The target is the Alpha-L-rhamnosidase C-terminal domain-containing protein from Echinimonas agarilytica, possibly just one domain of it.

Target sequence: MNSLNHYAYGTVSRYFYEGILGIKPKSAGFKEITVSPKFGSQLTEVKGGYRTPHGEIVVSWQRNQQLVKLEVVVPKNTTVEIQLPQLSNKSLTLNGNVVTAASELKQLEAGTYQIEGVLHAAFD

Starting minibinder sequence: SDDELFELAKKGPAPEPKENSVLVRYVEVPFKKGNILKIYEYRDEDTGEYYISVEYYSADDDDN

The predicted pose of the binder on its target:
Amino acid sequence: MNSLNHYAYGTVSRYFYEGILGIKPKSAGFKEITVSPKFGSQLTEVKGGYRTPHGEIVVSWQRNQQLVKLEVVVPKNTTVEIQLPQLSNKSLTLNGNVVTAASELKQLEAGTYQIEGVLHAAFD
Amino acid sequence: SDDELFELAKKGPAPEPKENSVLVRYVEVPFKKGNILKIYEYRDEDTGEYYISVEYYSADDDDN
């Protein structure tokens, strides 16, 4: 029997947390975290959180057609790299400011970050 | 596929949290016309083991 429930739900959990929300630790203790959400599924909205020793990281996103809105809340003593390969860099904003280089998203400290962008046609 | 993973998650265990458990992470996934899947992951602080609890809410819950 290949349907061991605990293995299946481990896979489901990894899919939603690490895939769809894209929350992964970069270092032990969750001091450095990567957020790399996937937007191209049939899902148009997801919200989740992950409790760390430094506080809770919260990630939520919603998509209306090709427009994506992403919010990341980063706890104290934590840095986050946000990776958005599915979004065009032509209209990407962070807290209302145009993002011109990926390096602007590589070392985000504690705070709330609101990102808007448009899906690449190649990822649609 | 997303549909297959969603249907598998719907059938997941739904234990009430044990007394000495902490919520480690959660995800809430709206899916098709008002259906909502909520997956909670807890750590039992007495044993150190992780377990999940799945709540599923259906807009089309029709007992008739």

Every structure and outcome here comes from computer prediction, and nothing has been measured in a lab.

Round 1 tries V27S. The binder's Val27, in its first strand, rests against the target's Phe16, Tyr17 and Leu21. Predicted affinity decreases sharply, and the variant has no reliable bound structure. A small, polar serine is probably a poor cover for this hydrophobic patch. The starting design remains the parent sequence, the best so far and the base for the next mutation.

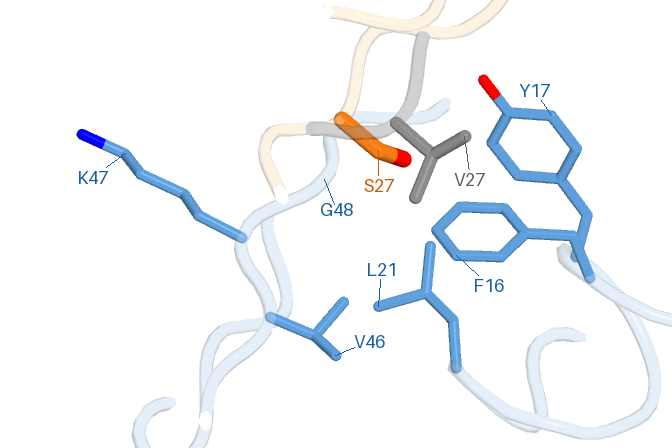
V27S near the target's Phe16, Tyr17 and Leu21, with the old side chain in gray, the new one in orange and target residues in blue. Dashes in these pictures mark polar contacts in a single prediction; some don't hold up in repeat predictions, and the text doesn't count them.

Round 2 moves one position back with Y26W. The binder's Tyr26 lies over the target's Gly48 and Gly49 and pairs with the Gly49 backbone. Predicted affinity increases. Tryptophan keeps those contacts, extends to the target's Lys47 and hydrogen-bonds to its Glu56. Glycines leave an open surface on a strand, which likely suits a broad ring, and the indole NH offers a donor for the nearby carboxylate. Y26W joins the parent sequence.

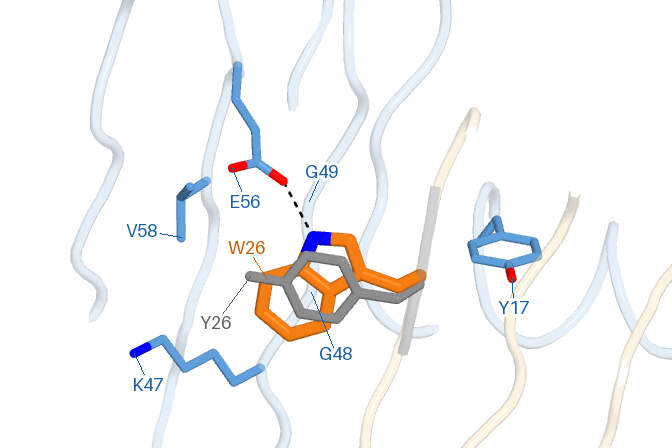
Y26W beside the target's Lys47, Gly48, Gly49 and Glu56.

Round 3 combines L5M and G12L. Leu5, in the binder's helix, touches the target's Tyr15, while Gly12, in the following loop, makes a backbone hydrogen bond to the target's Tyr9. The pair increases predicted affinity, and both are carried forward. Met5 reaches the target's Thr11, Tyr15 and Phe16, and Leu12 settles against its Ala8, Tyr9 and Val12. Broader nonpolar coverage of the target helix seems to outweigh the lost backbone bonds to Tyr9, though this round cannot divide the credit.

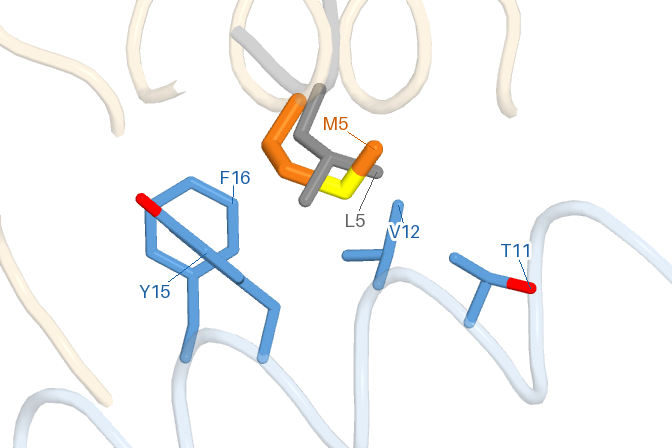
L5M among the target's Thr11, Val12, Tyr15 and Phe16.

Round 4 tests L12M with V29A. The binder's Leu12 covers the target's Ala8, Tyr9 and Val12, and its Val29 contacts the target's Phe16 and Leu43. Predicted affinity decreases, so neither is kept. Met12 retains leucine's partners, whereas Ala29 loses Phe16 and only grazes Leu43 and its neighbors. A gap at position 29 is the likelier cause, but methionine could share the blame.

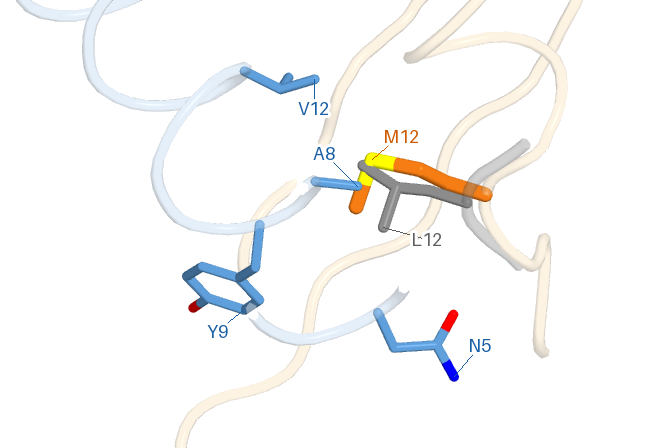
L12M next to the target's Ala8, Tyr9 and Val12.

In round 5, L8F changes a binder helix residue that sits against the target's Tyr7, Ala8, Thr11 and Val12. The result is a decrease in predicted affinity. Phenylalanine holds on to only Ala8 and Val12, and the binder's Arg25 and Ile39 lose hydrogen bonds to the target's Tyr17. A flat, rigid ring may fit between these helices less well than a branched leucine. Leu8 stays.

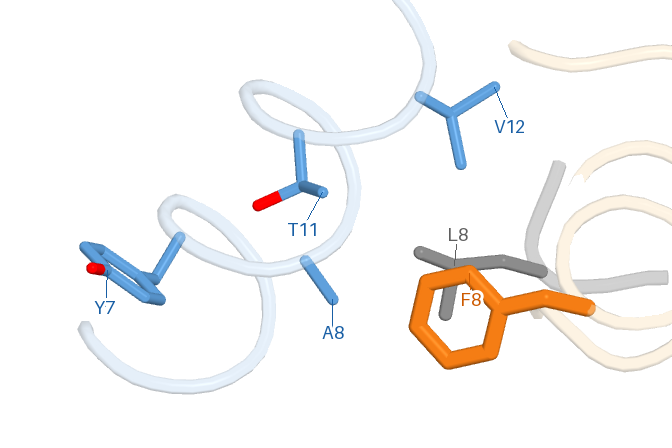
L8F facing the target's Tyr7, Ala8, Thr11 and Val12.

Round 6 brings Y51R to the binder's third strand, where Tyr51 only brushes the target's Tyr9. Predicted affinity decreases, and tyrosine is retained. The arginine finds no stable partner on the target, and the binder's Leu8 and Leu12 lose some packing. So faint an original contact hardly explains the result, but the tyrosine may help hold the binder's own shape.

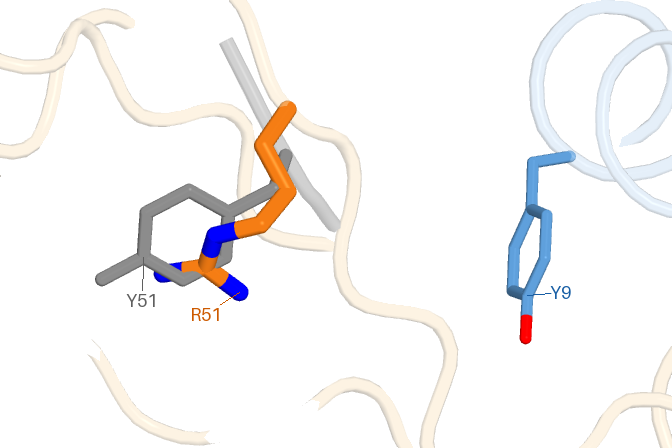
Y51R with the target's Tyr9.

Round 7 is V22A, near the start of the binder's first strand, where valine leans on the target's Arg51. Predicted affinity is essentially unchanged. Alanine gives up the contact, which suggests that it contributes little. With no gain, the parent sequence keeps Val22.

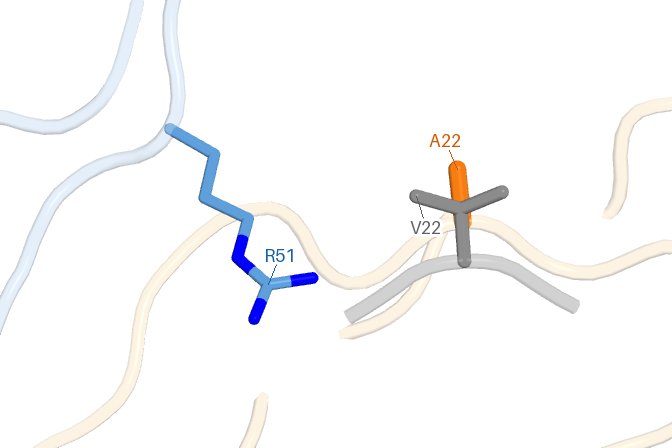
V22A near the target's Arg51.

Round 8 pairs L12R with W26F. The binder's Leu12 contacts the target's Ala8, Tyr9 and Val12, while its Trp26 spans the target's Lys47 to Gly49 and bonds to Glu56. A large decrease in predicted affinity follows, and both are dropped. Arg12 makes only a backbone hydrogen bond to Tyr9. Phe26 still covers the strand but has no donor for Glu56. Either loss could matter, and their shares cannot be separated.

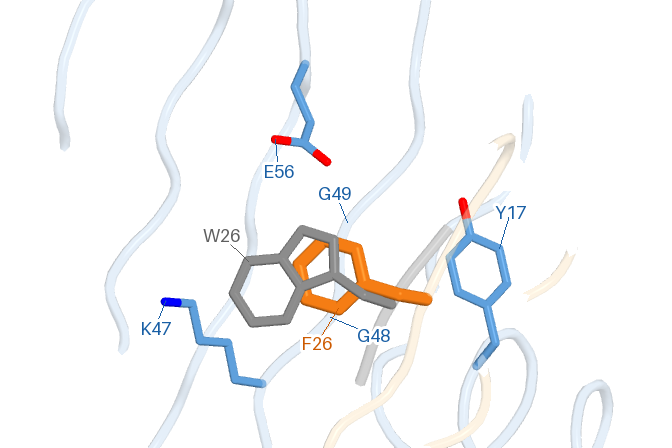
W26F over the target's Lys47, Gly48, Gly49 and Glu56.

Round 9 makes I52Y in the binder's third strand, where isoleucine touches the target's Tyr9. Predicted affinity decreases, leaving Ile52 in place. The tyrosine keeps that contact and adds the target's Ser13, but the binder's Glu41 loses its hold on the target's Tyr9 and Tyr17. The bulkier ring probably gains its contact by displacing a neighbor.

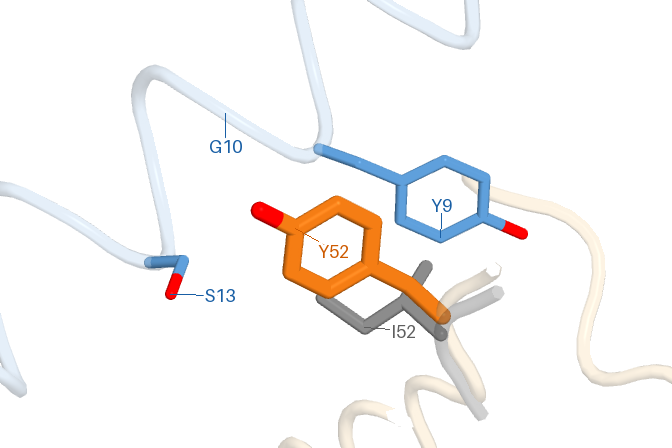
I52Y beside the target's Tyr9, Gly10 and Ser13.

Round 10 introduces D2E and L23R. The binder's Asp2 hydrogen-bonds to the target's Tyr15, Ser41 and the Gln42 backbone, while its Leu23 scarcely reaches the target's Arg51. Together they decrease predicted affinity, and neither is adopted. Glu2 still bonds to Ser41 and Gln42 but now only packs against Tyr15, and Arg23 remains on the fringe. The binder's Leu8 and Leu12 also lose packing, so the longer acid may shift the helix, although the cause is uncertain.

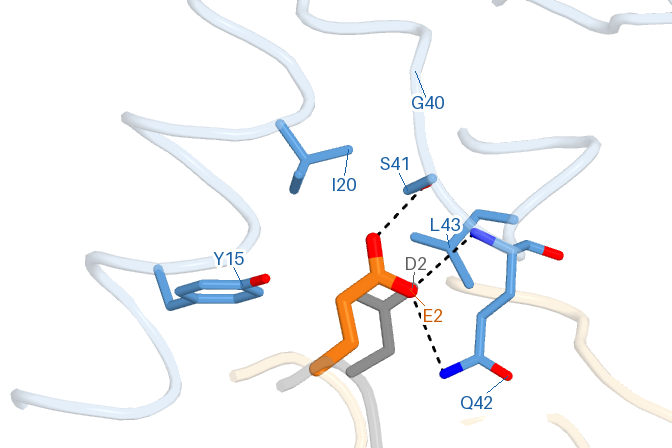
D2E among the target's Tyr15, Ser41, Gln42 and Leu43.

Round 11 tries M5Q, at the binder methionine that contacts the target's Thr11, Tyr15 and Phe16. Here predicted affinity decreases. Glutamine still reaches both aromatic rings but loses Thr11, and packing by the binder's Leu8 and Leu12 thins out. The two side chains are similar in length, so the polar amide is the likely problem on this mostly hydrophobic surface. The parent sequence keeps Met5.

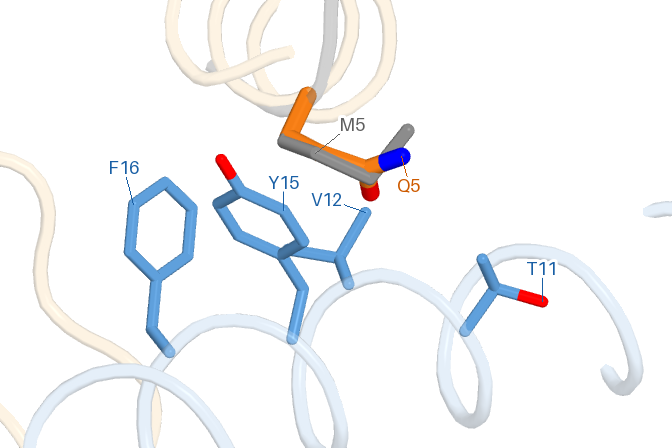
M5Q against the target's Thr11, Val12, Tyr15 and Phe16.

Round 12 applies L37R and I52F. Leu37, in the binder's second strand, touches the target's Phe16, and the binder's Ile52 touches the target's Tyr9. Predicted affinity decreases steeply, and both are discarded. Arg37 has no lasting target contact. Phe52 reaches Tyr9 and Val12, while the binder's Ile39 loses packing on the target's Val12 and Tyr17. Both a charge beside Phe16 and crowding by another ring at position 52 are plausible causes.

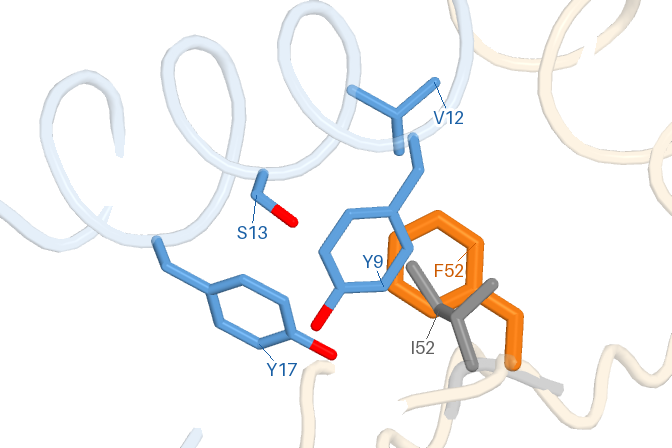
I52F near the target's Tyr9, Val12, Ser13 and Tyr17.

Round 13 tests P30L, toward the end of the binder's first strand, where proline rests on the target's Glu45. Predicted affinity increases. Leu30 keeps that contact and forms backbone hydrogen bonds with the target's Thr44 and Glu45. Proline has no backbone NH to donate and restricts the chain's shape, so replacing it probably lets the two strands pair further. P30L enters the parent sequence.

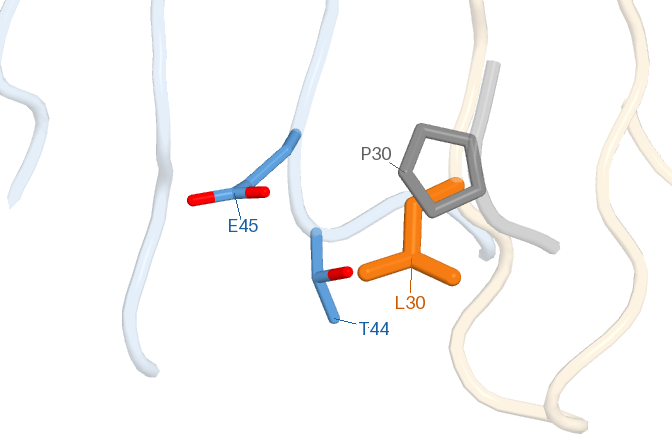
P30L alongside the target's Thr44 and Glu45.

Round 14 combines E28D and L30N. The binder's Glu28 pairs through its backbone with the target's Lys47, as its Leu30 does with Thr44 and Glu45. Predicted affinity holds about level, and the parent sequence stands. Both new residues preserve the backbone bonds. That a polar asparagine can stand in for leucine supports the idea that the previous gain came from removing proline.

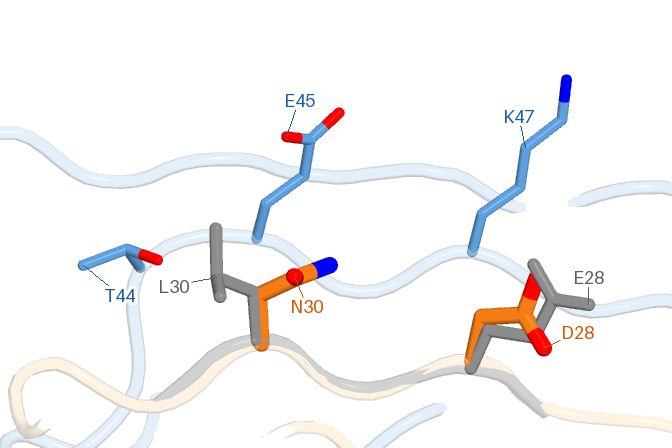
L30N and E28D along the target's Thr44, Glu45 and Lys47.

Round 15 makes L12G, returning to the starting residue where the binder's leucine covers the target's Ala8, Tyr9 and Val12. This decreases predicted affinity. Glycine makes no persistent contact, and it may also loosen the loop. With position 12 changed on its own, the result indicates that leucine contributes to the predicted binding, and it stays.

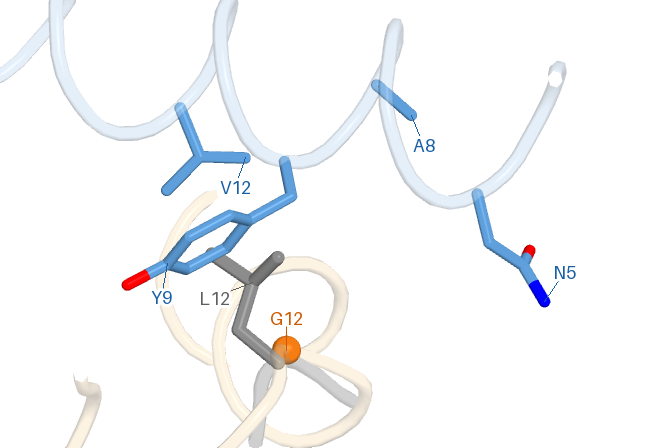
L12G by the target's Ala8, Tyr9 and Val12.

Round 16 tries E28H and K32R. The binder's Glu28 pairs with the backbone of the target's Lys47. Its Lys32, in the loop after the strand, pairs with the target's Gln42 backbone and lies against Gln42 and Thr44. There is little change in predicted affinity, and neither is carried forward. Both backbone pairings survive, and Arg32 trades packing on Gln42 for a hydrogen bond to the target's Ser41 backbone. The main chain seems to matter most at these positions.

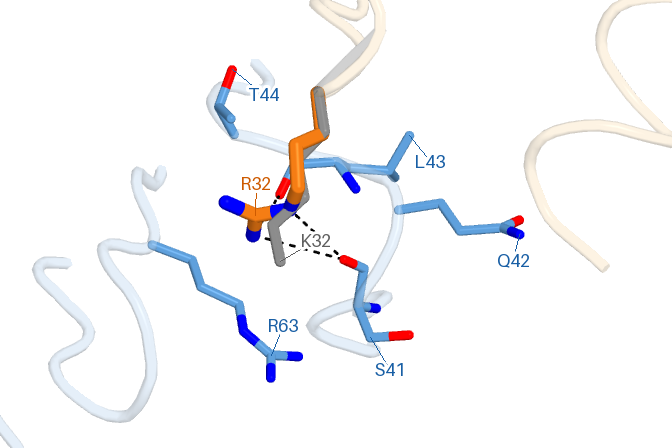
K32R near the target's Ser41, Gln42 and Thr44.

Round 17 tests E28Q alone, removing the charge from the binder residue paired with the target's Lys47. Predicted affinity stays about the same, and Glu28 is retained. Glutamine makes the same backbone link, as aspartate and histidine did. An acid opposite a lysine might suggest a salt bridge, but the charge appears to add little here.

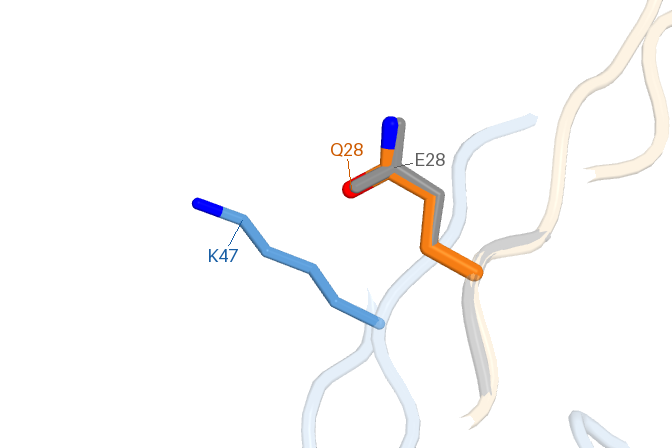
E28Q opposite the target's Lys47.

Round 18 joins V22A with V29Q. The binder's Val22 touches the target's Arg51, and its Val29 now nestles among the target's Phe16, Leu43 and Val46. Predicted affinity decreases dramatically, with no dependable bound structure, so the parent sequence is unchanged. V22A alone made little difference in an earlier parent, which points to V29Q. A longer, polar side chain probably fits this hydrophobic pocket badly.

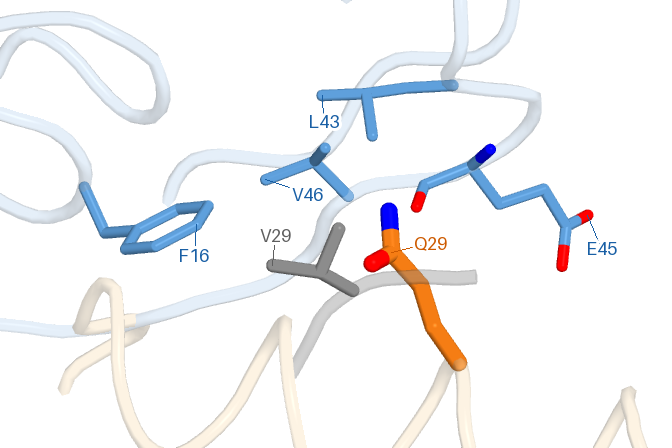
V29Q laid onto the parent sequence's pose, with the target's Phe16, Leu43, Glu45 and Val46.

Round 19 pairs I39V with Y51Q. Ile39, in the binder's second strand, contacts the target's Phe16 and Tyr17 and makes a backbone hydrogen bond to Tyr17. The binder's Tyr51 just skims the target's Tyr9. A decrease in predicted affinity rules the pair out. The shorter Val39 touches only the target's Ser13, and Gln51 has no stable contact. Losing the aromatic partners is a likely cost, but replacing Tyr51 was also unfavorable in round 6, so both may contribute.

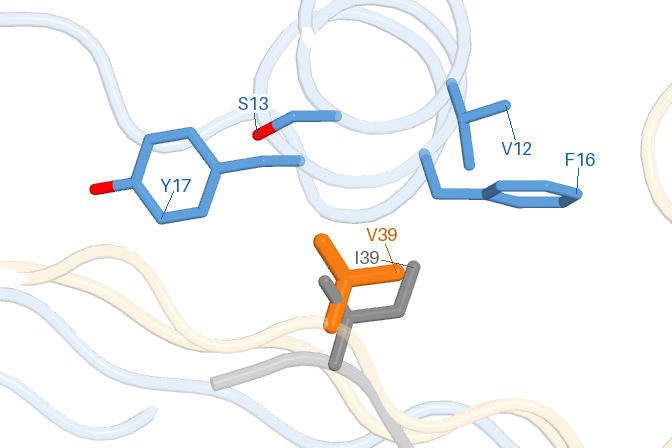
I39V among the target's Val12, Ser13, Phe16 and Tyr17.

The best design overall is the parent sequence from round 13, carrying L5M, G12L, Y26W and P30L. Its interface is modelled with confidence, and its predicted affinity shows a large increase over the starting design.

Final sequence: SDDEMFELAKKLPAPEPKENSVLVRWVEVLFKKGNILKIYEYRDEDTGEYYISVEYYSADDDDN

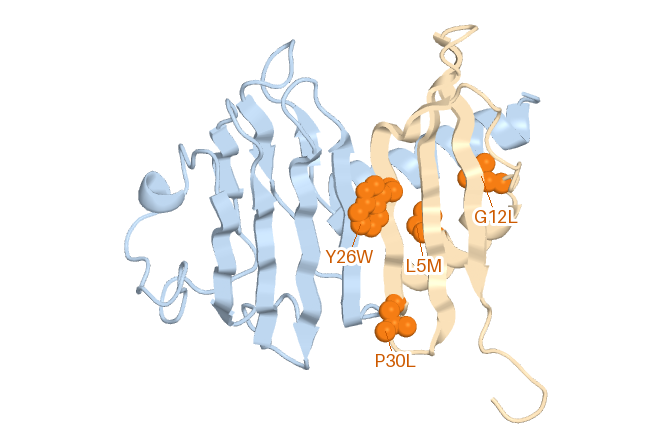
The final complex, with the target in pale blue, the binder in pale orange and side chains that differ from the start as orange spheres.

For this target, the predictions favor a binder strand that pairs with the exposed backbone from the target's Gln42 to Arg51. Binder positions 24, 26, 28, 30 and 32 supply those hydrogen bonds. Position 28 accepts varied side chains, and position 30 takes leucine or asparagine, with proline best avoided. At position 26, tryptophan is preferred, covering the target's Gly48 and Gly49 while bonding to its Glu56.

The predictions also favor nonpolar, mostly aliphatic side chains against the target's helical surface. The binder's Val27 and Val29 fill the area around the target's Phe16, Tyr17, Leu21 and Leu43, supported by Leu37 and Ile39 from the binder's second strand. Designs with a polar or charged residue at binder position 27, 29 or 37 show some of the largest predicted losses, though only position 27 was changed alone. The binder's Met5, Leu8 and Leu12 extend the coverage from the target's Ala8 to Phe16, with the binder's Asp2 adding hydrogen bonds at the edge.

More bulk does not always help: the predictions disfavor aromatic rings at binder positions 8 and 52. They also lean against shortening the binder's Val29, Leu12 or Ile39, and against replacing its Tyr51, even though that residue hardly meets the target.